Biochemist: The target is a bacterial acetyltransferase: MSEPTEMTTHDPVTVEDLALVIEELEQYRERLLNETVTTAQRAKLSKSKAMSNLEPILAQIDNQLQILRDQQANLSSTH
The starting binder is a nanobody, numbered sequentially along its chain: QVQLQESGGGLVQAGDSLRLSCTTSGSTKFLQSYGWFRQAPGEEREFGASISSDGITDYADSVKGRFTISRDNAKNTVYLQMNSLKAEDTAVYYCAATYLNFGGNAEDYQYWGQGTQVTVSS

Computed backbone of the complex, before any changes:
């Protein structure tokens, strides 16, 4: 008798885990966008420059969200 | 939902070594990158080192060869081993973590610790 000591494969990812992380990333994305737009509006500065600085991290977030959503879909359809 | 707590800072002399620890808790299963940043008085926060969940490391040129980032998955702890410390290493050191797949920039990190002071006298 031995405890499973495999660090990465014994504790599987659940649909609930994915839903939580997806929600946290979506909220982070929304906060970044809202703060950037609000700051530019209050300063009456170029929105296009502010959005261009934000675009690379939004792309990262969207890529990670796609990966997580694909994983979630796979778990929902797999047995 | 992720919390980070740094420890291990202090006052040391030039040439000494120091190991910082950062314990992660909460929704840690999906964290993809961990980093150490530092901020000296009057300076912007600067990248020091990062480690991805698959173990790939990166270092700022100013610390390469002297600092080593590592991770203990069983303890949910990230370490920064700092050797051959110099006066210019004096700063508040911050641990950071993110669900994003890379983390050379502070903007990539969603979660931050409170920081731990490292002071190197010479």
């Amino acid at each position: 008798m031995s405890e499973p000591t495999e660090m990465t494969t014994h504790d599987p990812v659940t649909v609930e885990d994915l839903a939580l992380v997806i929600e946290e990333l979506e909220q982070y994305r929304e906060r970044l966008l809202n703060e950037t737009v609000t700051t530019a509006q209050r300063a009456k500065l170029s929105k296009s420059k502010a959005m261009s600085n934000l675009e690379p991290i939004l792309a990262q977030i969207d890529n990670q969200l796609q990966i997580l959503r694909d994983q979630q879909a796979n778990l929902s359809s797999t047995h | 939902q992720v919390q980070l707590q740094e420890s291990g800072g202090g006052l040391v002399q030039a040439g000494d070594s120091l190991r910082l620890s950062c314990t992660t808790s909460g929704s840690t299963k999906f964290l993809q990158s961990y980093g150490w940043f530092r901020q000296a008085p009057g300076e912007e926060r600067e990248f020091g080192a990062s480690i991805s969940s698959d173990g790939i490391t990166d270092y700022a040129d100013s610390v390469k060869g002297r600092f080593t980032i590592s991770r203990d998955n069983a303890k949910n702890t990230v370490y920064l081993q700092m050797n051959s410390l110099k006066a210019e290493d004096t700063a508040v050191y911050y641990c950071a973590a993110t669900y994003l797949n890379f983390g050379g920039n502070a903007e990539d990190y969603q979660y931050w610790g409170q920081g731990t002071q490292v002071t190197v006298s010479s």
All structures and outcomes here are computed predictions, not measurements.

In CDR1, the binder's Phe30 rests against the target's Val13, Asp17, Leu18, Val21 and Leu68. Is the F30P mutant a weaker or stronger partner?

Structural biologist: Weaker, the prediction says, and it finds no reliable binding arrangement. Proline probably covers this largely hydrophobic patch poorly and constrains the loop's backbone.

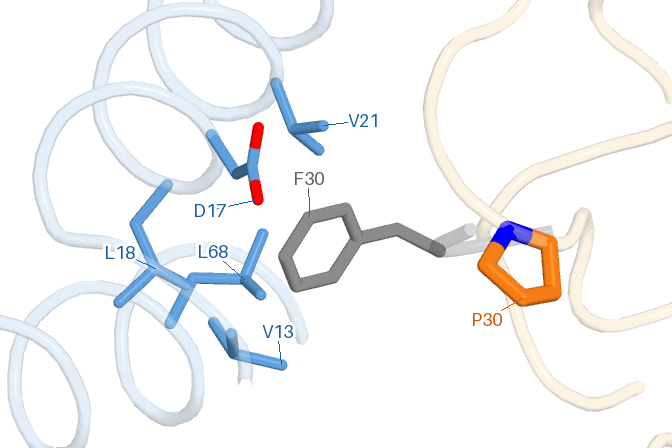
F30P overlaid on the parent's pose, with the old side chain gray, the new one orange, and target residues Val13, Asp17, Leu18, Val21 and Leu68 blue. Only one of the repeated predictions is pictured each time, with dashes for its possible hydrogen bonds; a bond that most other predictions lack is treated as absent in the text.

Biochemist: The binder's Ser53, in CDR2, makes no consistent target contact. Predict the outcome of S53K on complex formation.

Structural biologist: It is predicted to be essentially unaffected. Lysine finds no steady partner either, so the parent stays.

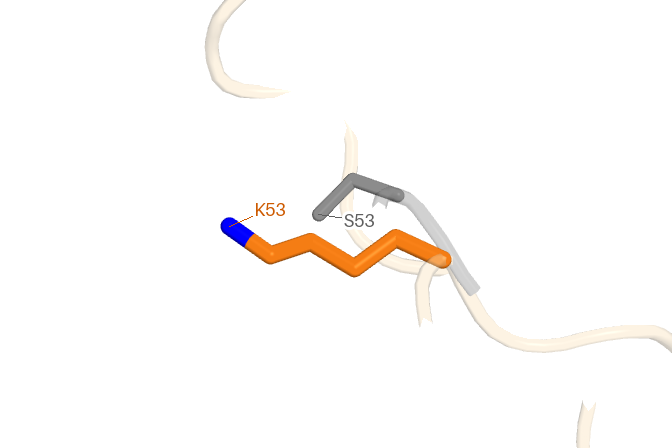
S53K, with no target residue near enough to show.

Biochemist: In CDR3, Tyr99 packs against the target's Val21 and Leu25 and hydrogen-bonds to Glu24. What's the verdict on Y99W?

Structural biologist: Unfavorable: weaker predicted binding, with no dependable pose. The larger ring may not fit where tyrosine does.

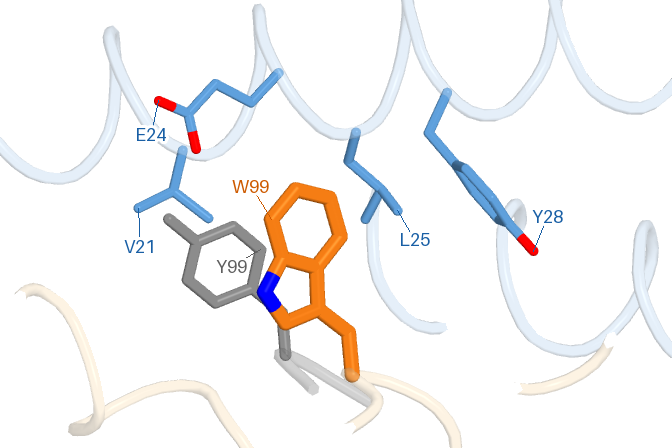
Y99W beside target Val21, Glu24, Leu25 and Tyr28.

Biochemist: Asp108 in CDR3 only grazes the target's Ile57. After D108L, does the binder bind more or less avidly?

Structural biologist: More avidly, in the model. Leucine packs against Ile57, while the binder's Leu100 trades contact with the target's Gln60 for Gln64. A nonpolar side chain probably suits isoleucine better than a carboxylate, which is costly to strip of water. This mutant becomes the parent.

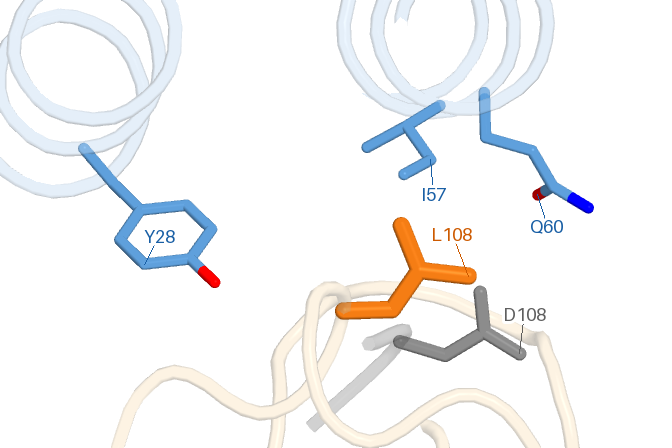
D108L near target Tyr28, Ile57 and Gln60.

Biochemist: In this parent, Tyr99 still meets the target's Val21, Leu25 and Glu24. Does Y99W make a weaker or stronger partner here?

Structural biologist: Much weaker, by prediction, again without a credible pose. Leu108 evidently does nothing to accommodate tryptophan.

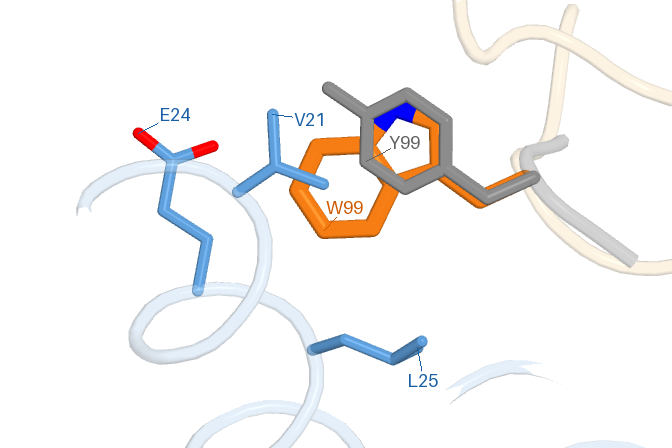
Y99W alongside target Val21, Glu24 and Leu25.

Biochemist: Gly26 in CDR1 brushes the target's Met7. How would G26Y affect complex formation?

Structural biologist: It is predicted to be disfavored. Tyrosine makes no lasting contact. The binder's Lys29 gains packing against the target's Val13 but loses its salt bridge to Asp17, and the binder's Gln1 loses a backbone hydrogen bond to the target's Glu24. Replacing glycine may shift the loop.

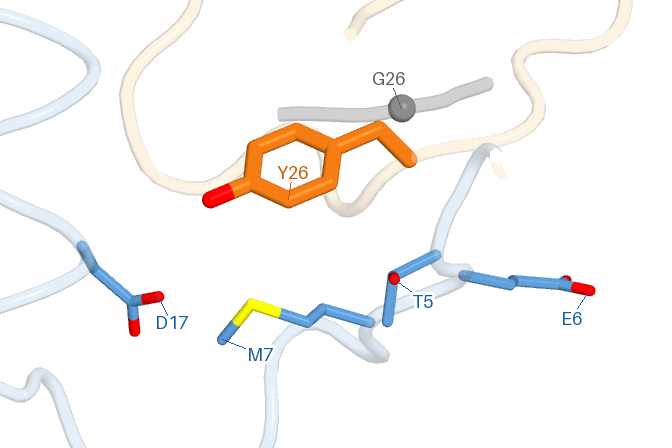
G26Y with target Thr5, Glu6, Met7 and Asp17.

Biochemist: The parent's Lys29, in CDR1, forms that salt bridge and hydrogen-bonds to the backbone of the target's Pro12. What's the verdict on K29Y?

Structural biologist: Very unfavorable: far weaker predicted binding, and the placement becomes uncertain. Tyrosine has no positive charge to pair with Asp17, which likely explains the loss.

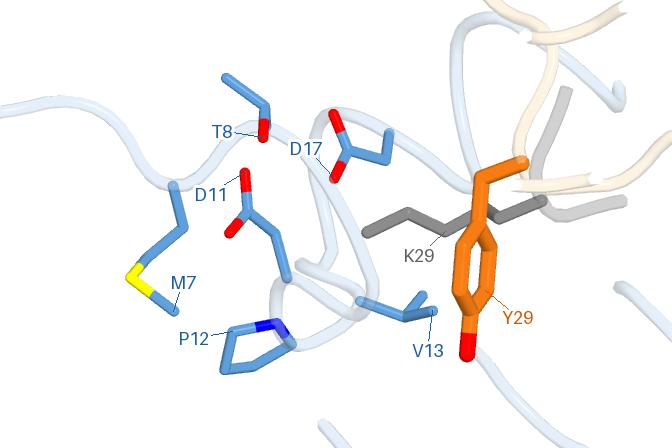
K29Y among target Met7, Thr8, Asp11, Pro12, Val13 and Asp17.

Biochemist: Gln110 in CDR3 lies against the target's Tyr28. After Q110V, is binding more or less avid?

Structural biologist: Less avid, the model suggests, with no trustworthy pose. Short, branched valine may be unable to lie along the ring as glutamine does.

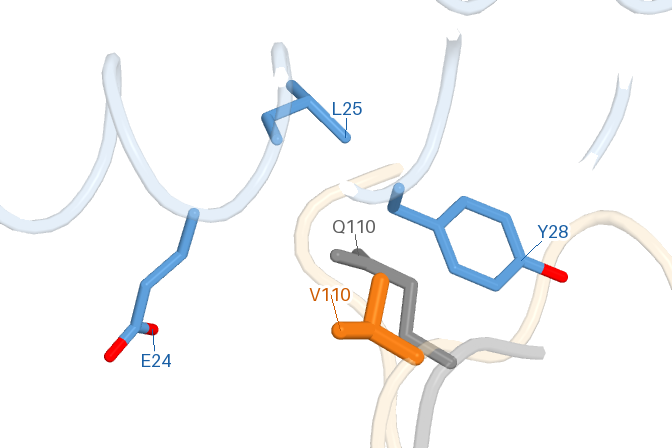
Q110V near target Glu24, Leu25 and Tyr28.

Biochemist: Back to the binder's Tyr99, against the target's Val21, Glu24 and Leu25. Is Y99V a weaker or stronger partner?

Structural biologist: Far weaker, as computed, and it has no well-defined pose. Since both a larger and a smaller residue lose, tyrosine's particular size and shape seem to matter.

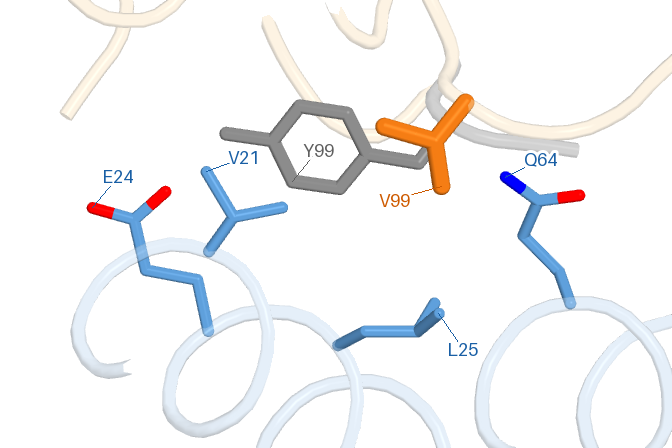
Y99V with target Val21, Glu24, Leu25 and Gln64.

Biochemist: Ser27 in CDR1 has no steady partner on the target. Predict the effect of S27T on the complex.

Structural biologist: Formation is predicted to be about the same. Threonine reaches the target's Val21, but the added contact seems too minor to matter, and the edit isn't kept.

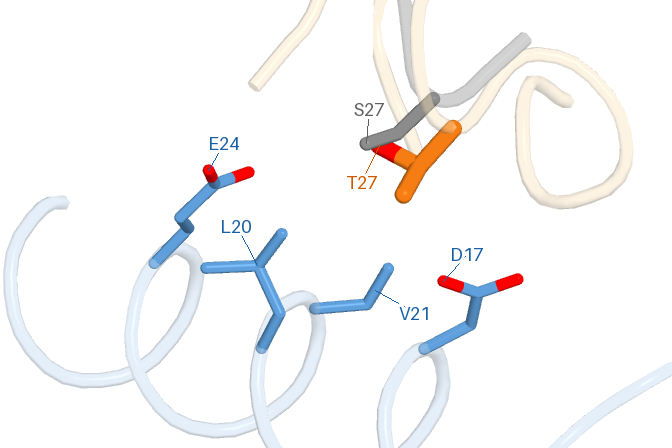
S27T beside target Asp17, Leu20, Val21 and Glu24.

Biochemist: The binder's Lys29 engages the target's Asp17 and the Pro12 backbone. What's the verdict on K29V?

Structural biologist: Strongly unfavorable: much weaker predicted binding, without a reliable pose. Aromatic and small aliphatic replacements both lose, which points to lysine's long reach and charged tip.

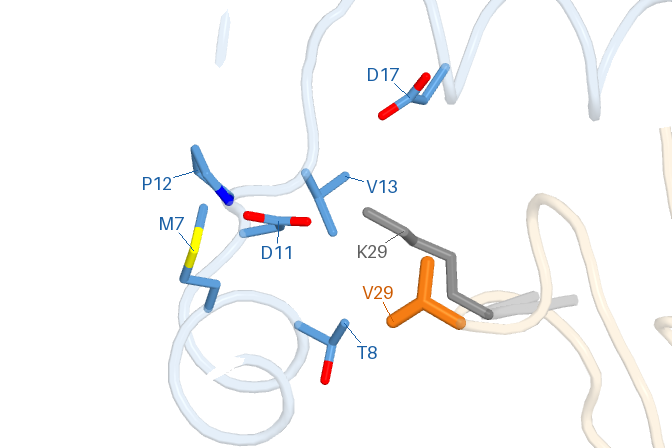
K29V among target Met7, Thr8, Asp11, Pro12, Val13 and Asp17.

Biochemist: Returning to the binder's Gly26, lightly touching the target's Met7, does G26M bind more or less avidly?

Structural biologist: Less avidly, according to the prediction, which can't place it with confidence. Even a flexible side chain loses, so the loop may need glycine's small size or backbone freedom.

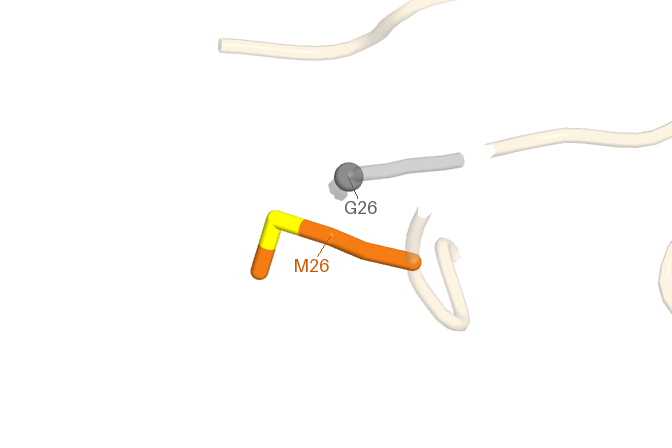
G26M, with no target residue within drawing range.

Biochemist: Glu107 in CDR3 makes a backbone hydrogen bond to the target's Tyr28. Is E107L a weaker or stronger partner?

Structural biologist: Stronger, it appears from the model. The backbone bond survives, and leucine adds packing against the target's Ile57. As at binder position 108, swapping an acid for a hydrophobic residue seems to suit this surface. This is the new parent.

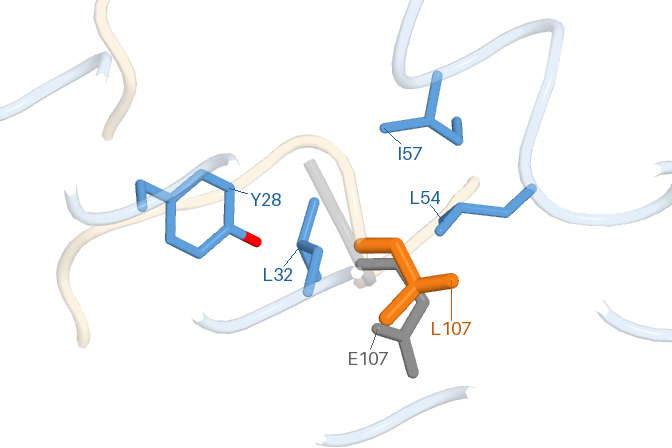
E107L near target Tyr28, Leu32, Leu54 and Ile57.

Biochemist: The binder's Phe30 still contacts the target's Val13, Asp17, Leu18, Val21 and Leu68. What does F30L do to complex formation?

Structural biologist: It is predicted to be favored. Leucine keeps those contacts except Leu68. The binder's Lys29 gains packing against Val13 and Asp17, while its Tyr99 loses the hydrogen bond to the target's Glu24. Leucine may cover the patch as proline couldn't, while letting the loop settle more snugly than phenylalanine does. The edit is carried forward.

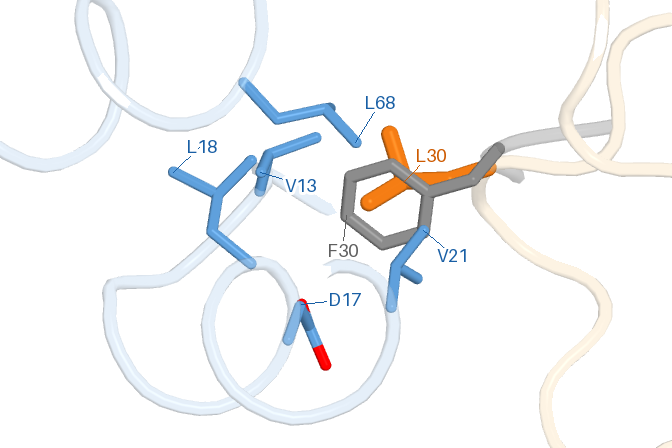
F30L against target Val13, Asp17, Leu18, Val21 and Leu68.

Biochemist: Asn105 in CDR3 leans on the target's Ile57. What's the verdict on N105S?

Structural biologist: Indifferent: no real change in predicted binding. Serine only skims Ile57, so this contact probably contributes little. Asparagine stays.

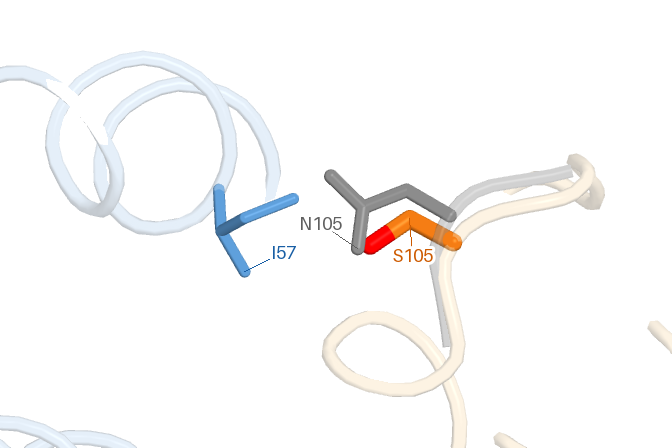
N105S next to target Ile57.

Biochemist: Tyr109 in CDR3 has a backbone hydrogen bond to the target's Tyr28. After Y109R, is binding more or less avid?

Structural biologist: Far less avid, the model indicates, with no convincing pose. A backbone contact doesn't explain that, since arginine could make it too. The ring may help hold CDR3 in shape.

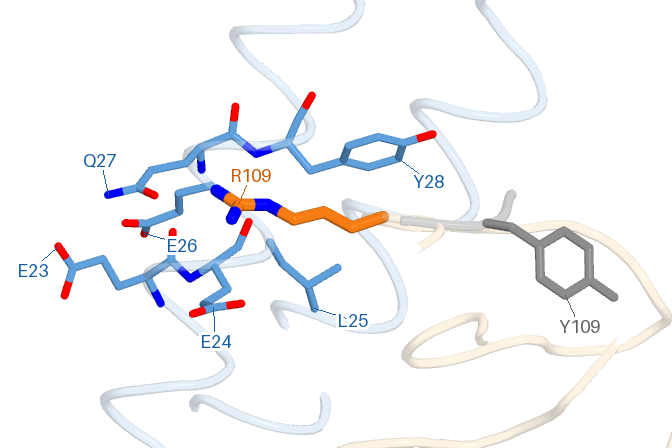
Y109R overlaid on the parent's pose, with target Glu23, Glu24, Leu25, Glu26, Gln27 and Tyr28.

Biochemist: Tyr34 in CDR1 has no regular target contact. Is Y34W a weaker or stronger partner?

Structural biologist: Apparently neither, by prediction. Tryptophan doesn't engage the target either, and the parent stands.

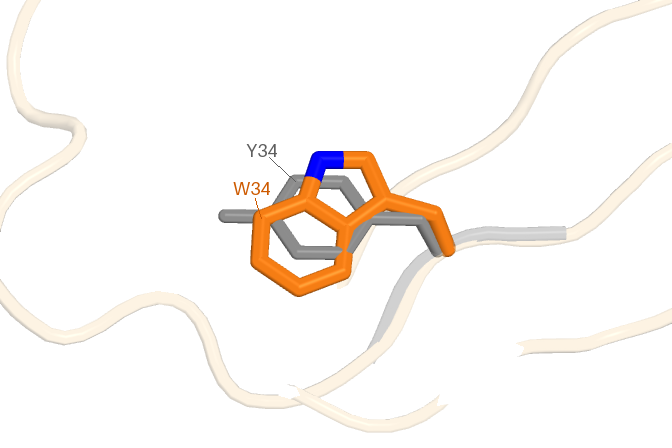
Y34W, with no target residue close enough to appear.

Biochemist: Gln32 in CDR1 just reaches the target's Gln64. Predict the outcome of Q32L.

Structural biologist: Complex formation is predicted to be essentially unchanged. Leucine's contact is equally faint, and the binder's Tyr99 loses a backbone hydrogen bond to Gln64 at no evident net cost. The edit isn't kept.

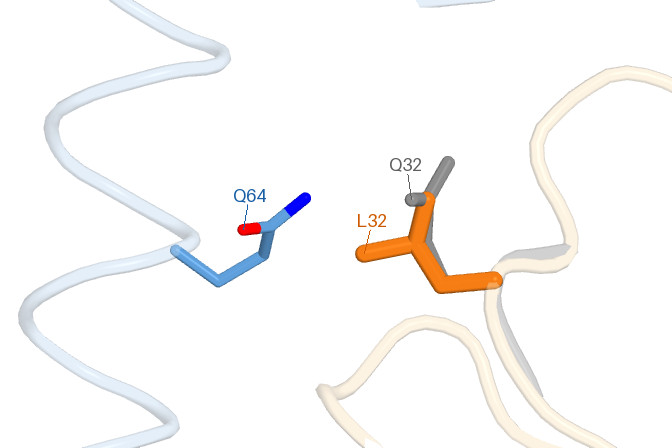
Q32L beside target Gln64.

Biochemist: Which design comes out best overall?

Structural biologist: The one combining D108L, E107L and F30L. It is predicted to bind far better than the starting nanobody, though its modelled interface is only moderately certain.

Its sequence is: QVQLQESGGGLVQAGDSLRLSCTTSGSTKLLQSYGWFRQAPGEEREFGASISSDGITDYADSVKGRFTISRDNAKNTVYLQMNSLKAEDTAVYYCAATYLNFGGNALLYQYWGQGTQVTVSS

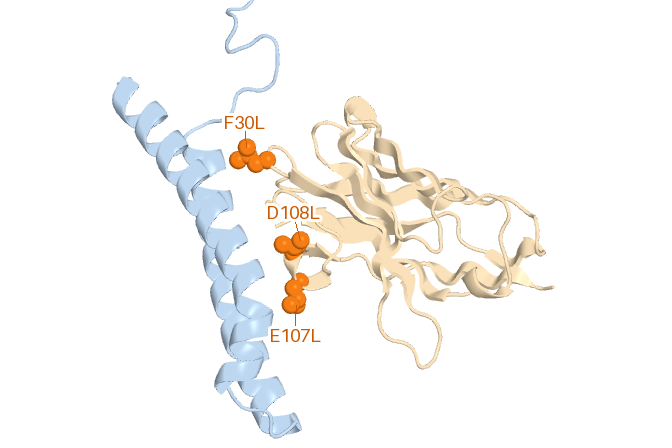
The final complex, with the target pale blue, the binder pale orange, and side chains that differ from the start as orange spheres.

Biochemist: So what does this target want from a binder?

Structural biologist: The predictions favor hydrophobic cover for its helices, with a few well-placed polar contacts. In CDR1, they favor lysine at 29, pairing with the target's Asp17 and Pro12 backbone, and leucine at 30, against the target's Val13, Leu18 and Val21.

In CDR3, they favor tyrosine at 99, on the target's Val21, Glu24 and Leu25, and leucines rather than acids at 107 and 108, against the target's Ile57. The binder's Tyr109 and Gln110 are worth keeping beside the target's Tyr28. Its Leu100 packs against the target's Leu25, Ile61 and Gln64, and its Tyr111 hydrogen-bonds to the target's Glu24, though neither was varied.

On the binder, the predictions argue against bulk at 26, removing the charge at 29, proline at 30, resizing Tyr99, arginine at 109 and valine at 110. The edits tried at 27, 32, 34, 53 and 105 make little predicted difference.